The target was a pyrroline-5-carboxylate reductase family protein from Exiguobacterium, possibly a single domain of it. The site lay across several strands and the loops and helical turns beside them.

Target sequence: MNILMVGAGSMSESLVRGWLASGVSPEQITMTNRSDRTRLTALQAELGVQIVDEEDVNAYDIVVLAMQPDGVIPYVQSKTWSTPLLVSVAAHIEPSEIEEASGLPAVCAMPNTPVAYRSGMTGLWFGPETDDTVRETATALFERVGRTAVTYAKTMSAFM

The starting design was a 75-residue minibinder: SLAEEQEARINAVKDHLGDIWEKVEVLSEEVQEKFMELYKKLYLLAADADDDSFEEVHATMVKEANKFERYVDSL

Backbone model:
């Protein structure tokens, strides 16, 4: 399972540290950032993860969008998507916005900082295009770094 | 954007919400749903904080988290 982290801010770093501590191999994690190569190089040196300048998003099983919220939809629109599970940790972006822009199922995650120590809590919001496999994959990913609380179950009963 | 120290104070409240979830996850679906509504609300409030709004945002987050925890503890 190969993960692309788009964005190298503090939450991205916390998640990567937590996944590495959970047993994910550094070779399974690739990080990219739009403008701060110095930070990427420092993270690679400390954590052993891969870094990339011009990523092929379809080479990964999971793409995590961890940039500033106003960059999420423009980034998604700049790519042609076919294969990865899309996860966003950016605030204010709904999973349906990412699904509409990408044509892929999407999950929004709201982690907290103890994910770095595998003691976090992550709120999970599943997009309407997700299936059981996608939901289980996303849940398992964040359960590596703490507890999860899922909200998708309540959206299906609005008009029954 | 927030200074590093301000961000750490906001994050401490998010971490406290995680501790509250440990109490909530063994309770009814109704209580869990109320918690998740609060968690999402405060998560978004924190994301909009800046130097001018920080103290009010932080105080609101602390107040709401403590209020919900007292509710949970009363059950």
């Amino acid at each position: 399972m190969n993960i692309l982290m788009v964005g190298a801010g503090s939450m991205s770093e916390s998640l990567v540290r937590g996944w590495l501590a959970s047993g994910v191999s550094p070779e399974q994690i690739t990080m990219t950032n739009r403008s701060d190569r110095t930070r990427l190089t420092a993270l690679q040196a400390e954590l052993g993860v891969q870094i990339v300048d011009e990523e092929d998003v379809n080479a990964y099983d999971i793409v995590v969008l961890a940039m500033q919220p106003d960059g999420v939809i423009p980034y998604v629109q700049s790519k042609t998507w076919s294969t990865p599970l899309l996860v966003s940790v950016a605030a204010h972006i709904e999973p349906s916005e990412i699904e509409e822009a990408s044509g892929l199922p999407a999950v929004c995650a709201m982690p907290n900082t103890p994910v770095a120590y595998r003691s976090g809590m992550t709120g999970l919001w599943f997009g309407p295009e997700t299936d059981d496999t996608v939901r289980e994959t996303a849940t398992a990913l964040f359960e590596r770094v703490g507890r999860t609380a899922v909200t998708y179950a309540k959206t299906m009963s609005a008009f029954m | 954007s927030l200074a590093e120290e301000q961000e750490a104070r906001i994050n401490a409240v998010k971490d406290h919400l995680g501790d509250i979830w440990e109490k909530v996850e063994v309770l009814s679906e109704e209580v869990q749903e109320k918690f998740m509504e609060l968690y999402k609300k405060l998560y978004l409030l924190a994301a909009d904080a800046d130097d001018d709004s920080f103290e009010e945002v932080h105080a609101t987050m602390v107040k709401e988290a403590n209020k919900f925890e007292r509710y949970v503890d009363s059950l």

All structures and changes in binding described here were computed, and none was checked by experiment.

At the start, the binder's second helix laid Met36, Tyr39, Lys40 and Tyr43 over a largely hydrophobic patch around target Met110 and Met121, while its Leu44 and Asp48 met target His92. The first helix made polar contacts around target Asn112 and Thr113, and salt bridges with target Arg147. Each mutant was made from the best design so far, the parent sequence.

Basically, Y39Q pushed predicted binding sharply downward. Binder Tyr39 had rested against target Met110 and Met121 and hydrogen-bonded to the Met110 backbone. With glutamine, the binder could not be placed reliably, so there were no new contacts to inspect. A flexible amide was presumably a poor substitute for a ring against two methionines.

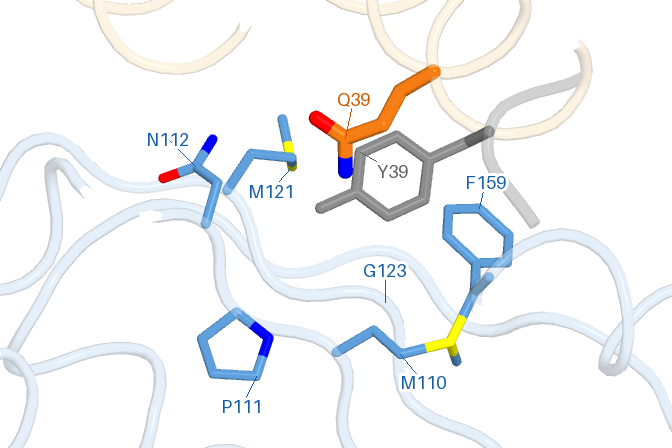
Y39Q near target Met110, Met121 and Gly123, with the old side chain in gray, the new one in orange and target residues in blue. The close-ups each come from a single predicted structure, whose polar contacts are dashed; the text follows the consensus of the predictions, so the two can differ.

The predicted effect of E7R+D15K was weaker binding. Binder Asp15 had hydrogen-bonded to the backbone and side chain of target Thr113 and leaned on Pro114, whereas lysine only grazed target Asn112 and Pro114. Binder position 7 made little contact with either side chain. That pointed toward position 15, although the two mutations were not separated.

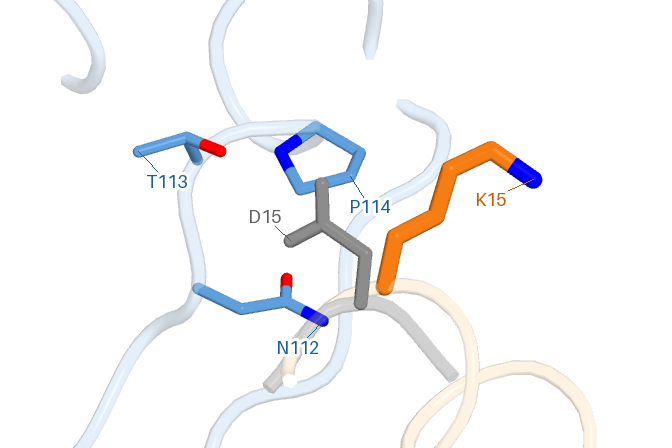
D15K beside target Asn112, Thr113 and Pro114.

Grafting E33W+Y43Q onto the parent sequence greatly loosened its modelled grip. Binder Tyr43 had covered target Met110 and hydrogen-bonded to the Pro111 backbone, while binder Glu33 had no lasting partner. The mutant gave no trustworthy complex. Losing the tyrosine was a plausible cause, but the new tryptophan could not be excluded.

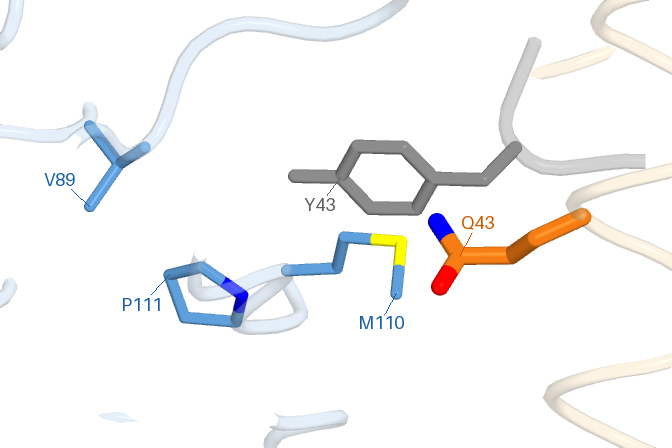
Y43Q with target Val89, Met110 and Pro111.

For Y39F, the model predicted much improved binding, and this mutant became the parent sequence. Without its hydroxyl, the ring gave up the hydrogen bond to target Met110 but still lay against Met110 and Met121, and now reached Thr122 and Gly123. The binder shifted, its Asn11 moving from target Thr113 to Asn112 and Pro114. A wholly nonpolar ring seemed to sit better on this strand, where glycine leaves room for a close approach.

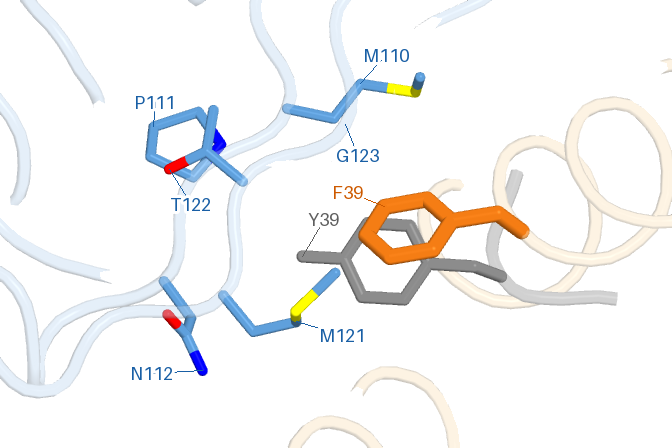
Y39F among target Met110, Met121, Thr122 and Gly123.

Y43W left the design a much weaker binder in the prediction. In the new parent sequence, Tyr43 hydrogen-bonded to the backbone of target Val89 and touched Ala91 and Met110. Tryptophan contacted target Met110 and Pro111 without that bond, and the binder moved, rearranging its first-helix contacts. The bulkier indole probably could not reproduce the fit of tyrosine's ring and hydroxyl.

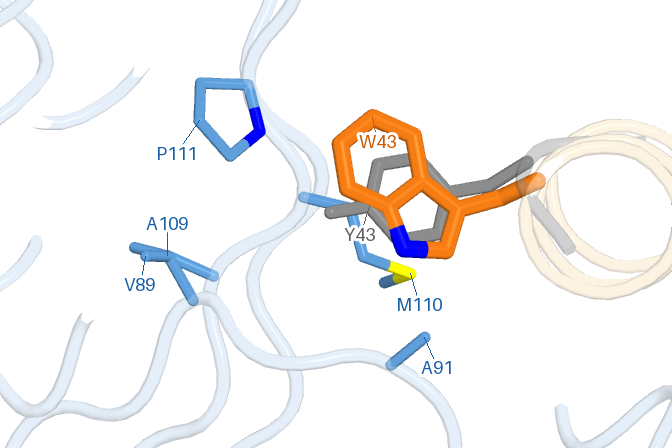
Y43W with target Val89, Ala91, Met110 and Pro111.

In essence, E22F+E37Q drove computed binding steeply downward. Binder position 22 exchanged a salt bridge with target Arg147 for packing against Met121 and Arg147, while binder position 37 stayed out of steady contact. The binder shifted, and its Asn11 and Lys14 lost contacts acquired with Y39F. The new ring may have pulled the first helix out of place, though neither mutation was tested alone.

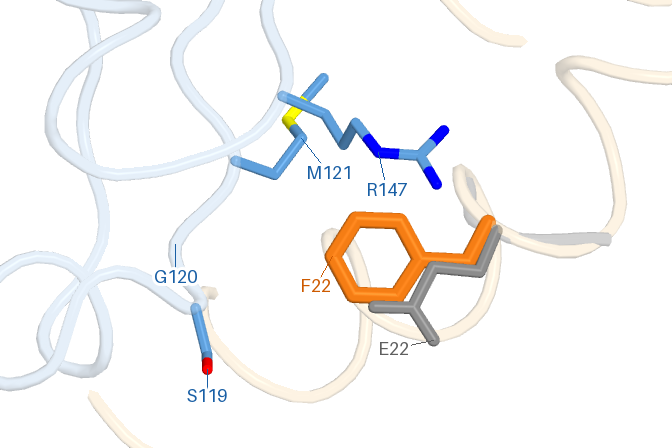
E22F near target Met121 and Arg147, with the old binder laid onto the new pose.

The expected effect of F39V was far weaker binding. Binder Phe39 had spanned target Met110 and the strand from Met121 to Gly123, and with valine no dependable arrangement emerged. Valine was probably too short to cover that surface, and its branching also suits a helix poorly.

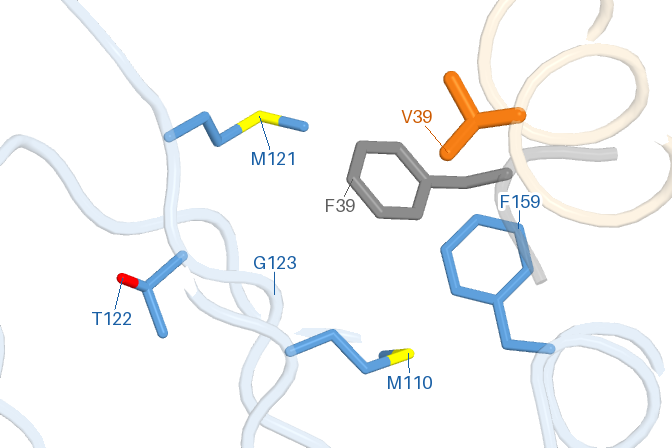
F39V facing target Met110, Met121, Thr122 and Gly123.

Introducing D19S into the parent sequence loosened its predicted grip. Binder Asp19 had formed a salt bridge with target Arg147, which the neutral serine scarcely reached. Binder Asp15 picked up a bridge to the same arginine, but apparently did not make up the loss.

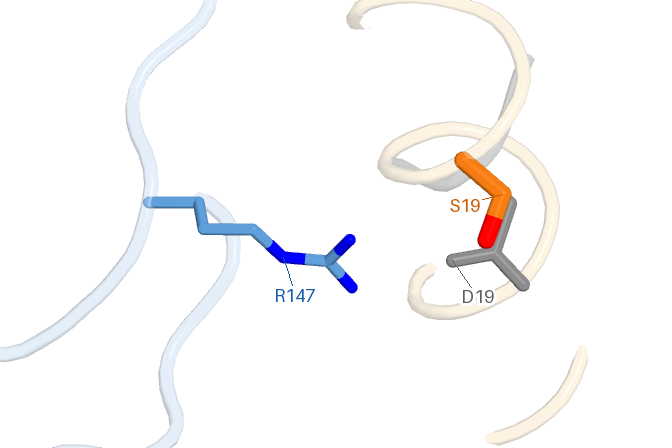
D19S beside target Arg147.

For L44M+A47L, the model predicted severely impaired binding. Binder Leu44 had sat against target Ala91 and His92, but methionine found no stable contact. Binder position 47, previously just brushing target Ala91, now met Met156. The binder shifted and its Asp48 lost the hydrogen bond to target His92. Letting go of that loop probably mattered, whichever mutation caused it.

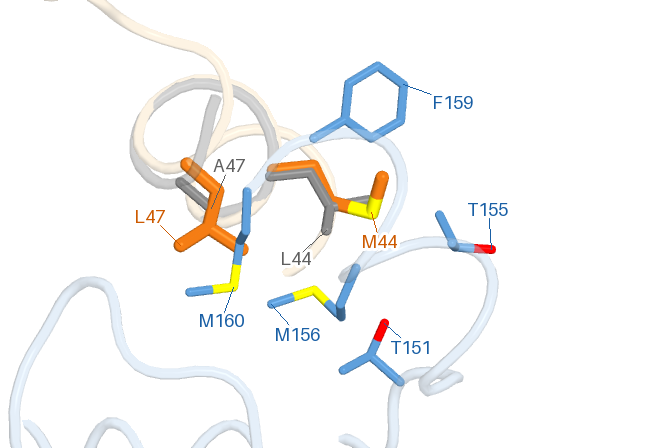
L44M+A47L near target Thr155, Met156 and Phe159, with the old binder laid onto the new pose.

K14F+A47Y made the design a stronger predicted binder, and both mutations joined Y39F in the parent sequence. Where alanine had hardly reached the target, binder Tyr47 lay against target Pro69, Ala91 and His92 and hydrogen-bonded to Gln68. Binder position 14 traded target Asn112 for Met121, a natural partner for phenylalanine. Binder Phe39 also exchanged target Met110 for Trp125, and binder Tyr43 exchanged target Ala91 for Pro111, bonding to its backbone. Both new rings plausibly buried more surface, so neither could take sole credit.

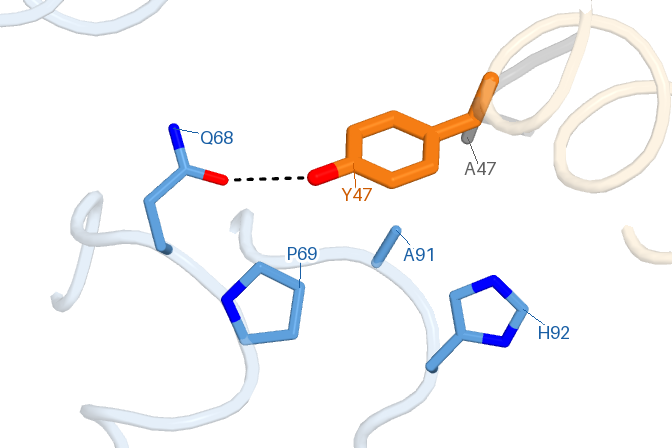
A47Y with target Gln68, Pro69, Ala91 and His92.

E22R moved predicted binding basically nowhere, and was not kept. Binder Glu22's salt bridge with target Arg147 gave way to two positive charges close together. The contacts did not explain this tolerance, but it suggested that this bridge was dispensable, and that its loss alone was unlikely to account for E22F+E37Q.

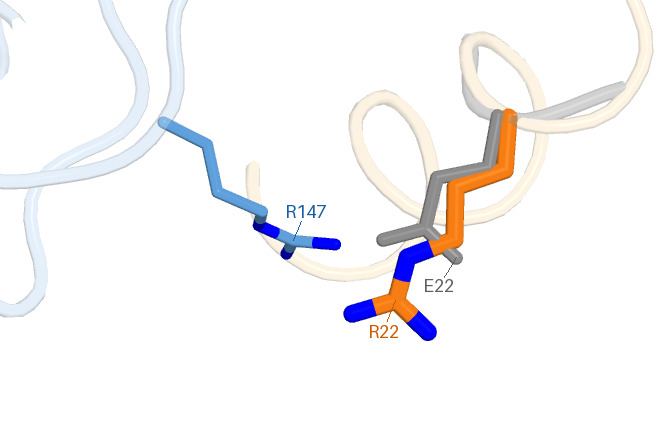
E22R beside target Arg147.

The computed consequence of Y43V was weaker binding. Valine still touched target Met110 but lost the packing and backbone hydrogen bond at Pro111. One helical turn away, binder Tyr47 also lost target Gln68, Pro69 and His92, suggesting that Tyr43 helped hold its neighbour in place.

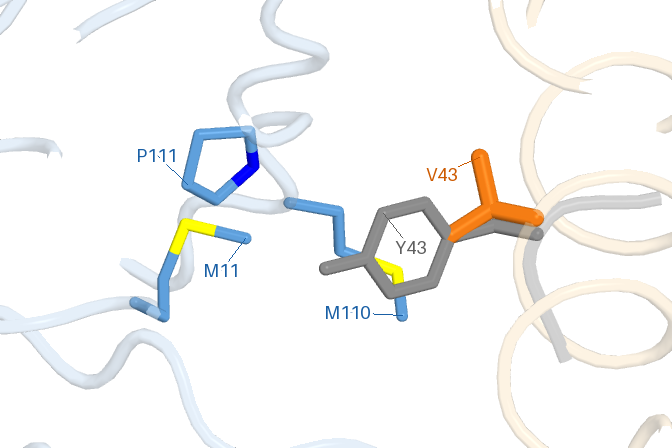
Y43V with target Met11, Met110 and Pro111.

Grafting S28P onto the parent sequence left its modelled grip about the same, and the mutation was not carried forward. Neither residue made lasting contact with the target. Position 28 lay in a binder loop, where proline is generally easier to accommodate than within a helix.

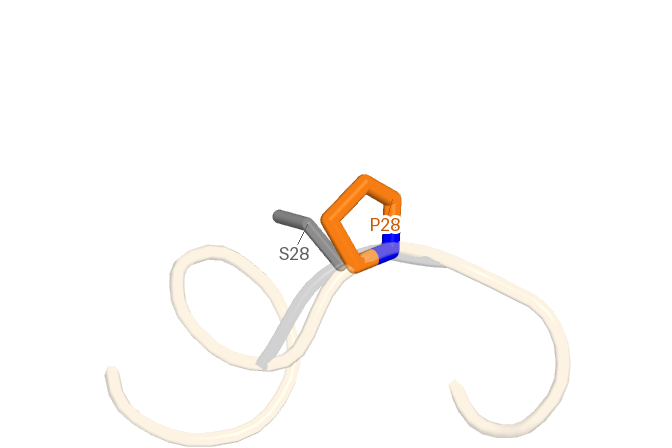
S28P, with no target residue close enough to be drawn.

For D48H, the model predicted essentially unaltered binding, so the parent sequence kept aspartate. Histidine preserved the hydrogen bond to target His92 and added packing against it, but binder Tyr43 and Leu44 lost some of their own packing. The gains and losses may have cancelled.

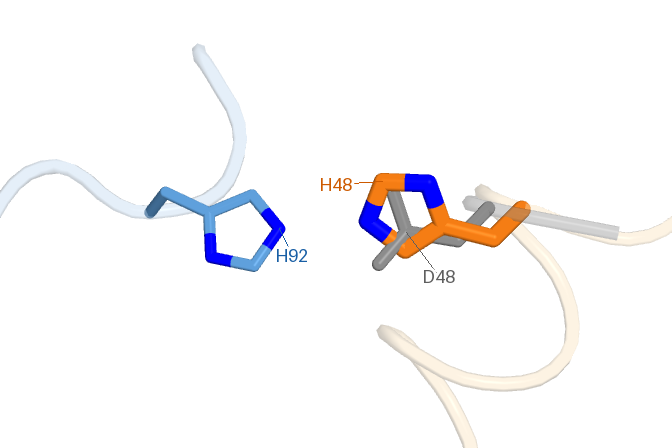
D48H beside target His92.

E29N+F39A left the design a weaker binder by computation. Binder position 29 touched target Ala153 either way, whereas Ala39 lost the ring's contacts with target Met121, Thr122, Gly123 and Trp125. Binder Tyr43 switched its backbone hydrogen bonding from target Pro111 to Met110 and Met121. The missing ring was the likelier cause, though it was not isolated here.

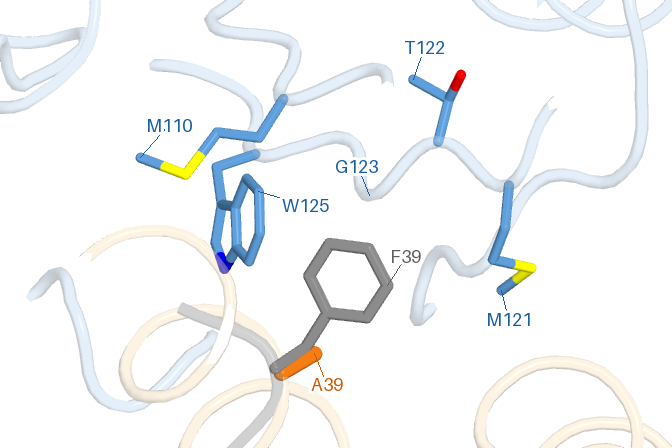
F39A facing target Met110, Met121, Thr122, Gly123 and Trp125.

Basically, E22I+Y43R pushed predicted binding downward. Binder Ile22 lost the salt bridge and only skimmed target Arg147. Binder Arg43 stayed on target Met110 but bonded to the Val89 and Ala109 backbones instead of Pro111. Binder Met36 and Phe39 came off target Trp125, and binder Asn11 lost its bond to target Thr113. Since position 22 had tolerated arginine, suspicion fell mainly on Y43R, without clearing the isoleucine.

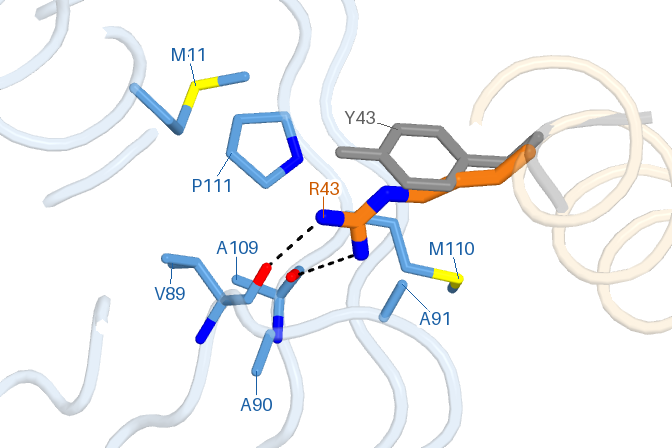
Y43R among target Val89, Ala109, Met110 and Pro111.

The best design overall carried K14F+Y39F+A47Y. It was predicted to bind far better than the start, with a confidently modelled interface.

Final sequence: SLAEEQEARINAVFDHLGDIWEKVEVLSEEVQEKFMELFKKLYLLAYDADDDSFEEVHATMVKEANKFERYVDSL

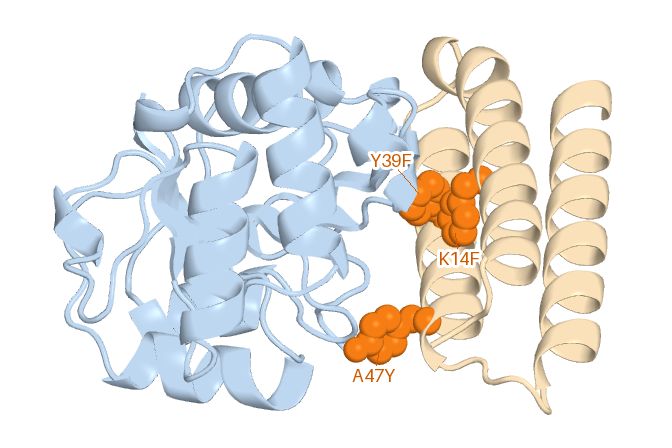
The final complex, with the target in pale blue, the binder in pale orange and the side chains changed by K14F+Y39F+A47Y as orange spheres.

On this target, the predictions favored a helical face of well-fitted aromatic residues. The clearest preference was phenylalanine at binder position 39, lying on target Met121 to Gly123 and Trp125, with binder Met36 and Lys40 alongside. Tyrosine was preferred at binder position 43, covering target Met110 and bonding to the Pro111 backbone. Binder Leu44, Tyr47 and a hydrogen-bonding residue at 48 held the region around target His92, with Tyr47 also reaching target Gln68. Tyr47 was favored jointly with binder Phe14, which lay on target Met121.

Along the first helix, the predictions favored keeping aspartate at 19, and probably at 15, near target Arg147. Binder Asn11 and Trp21 also contacted the target but were never varied, while positions 22, 28 and 48 each tolerated a substitution without gain. The predictions argued against small or polar residues at 39, any of the tested replacements for Tyr43, and changes that drew the second helix off the target's Ala91 and His92 loop.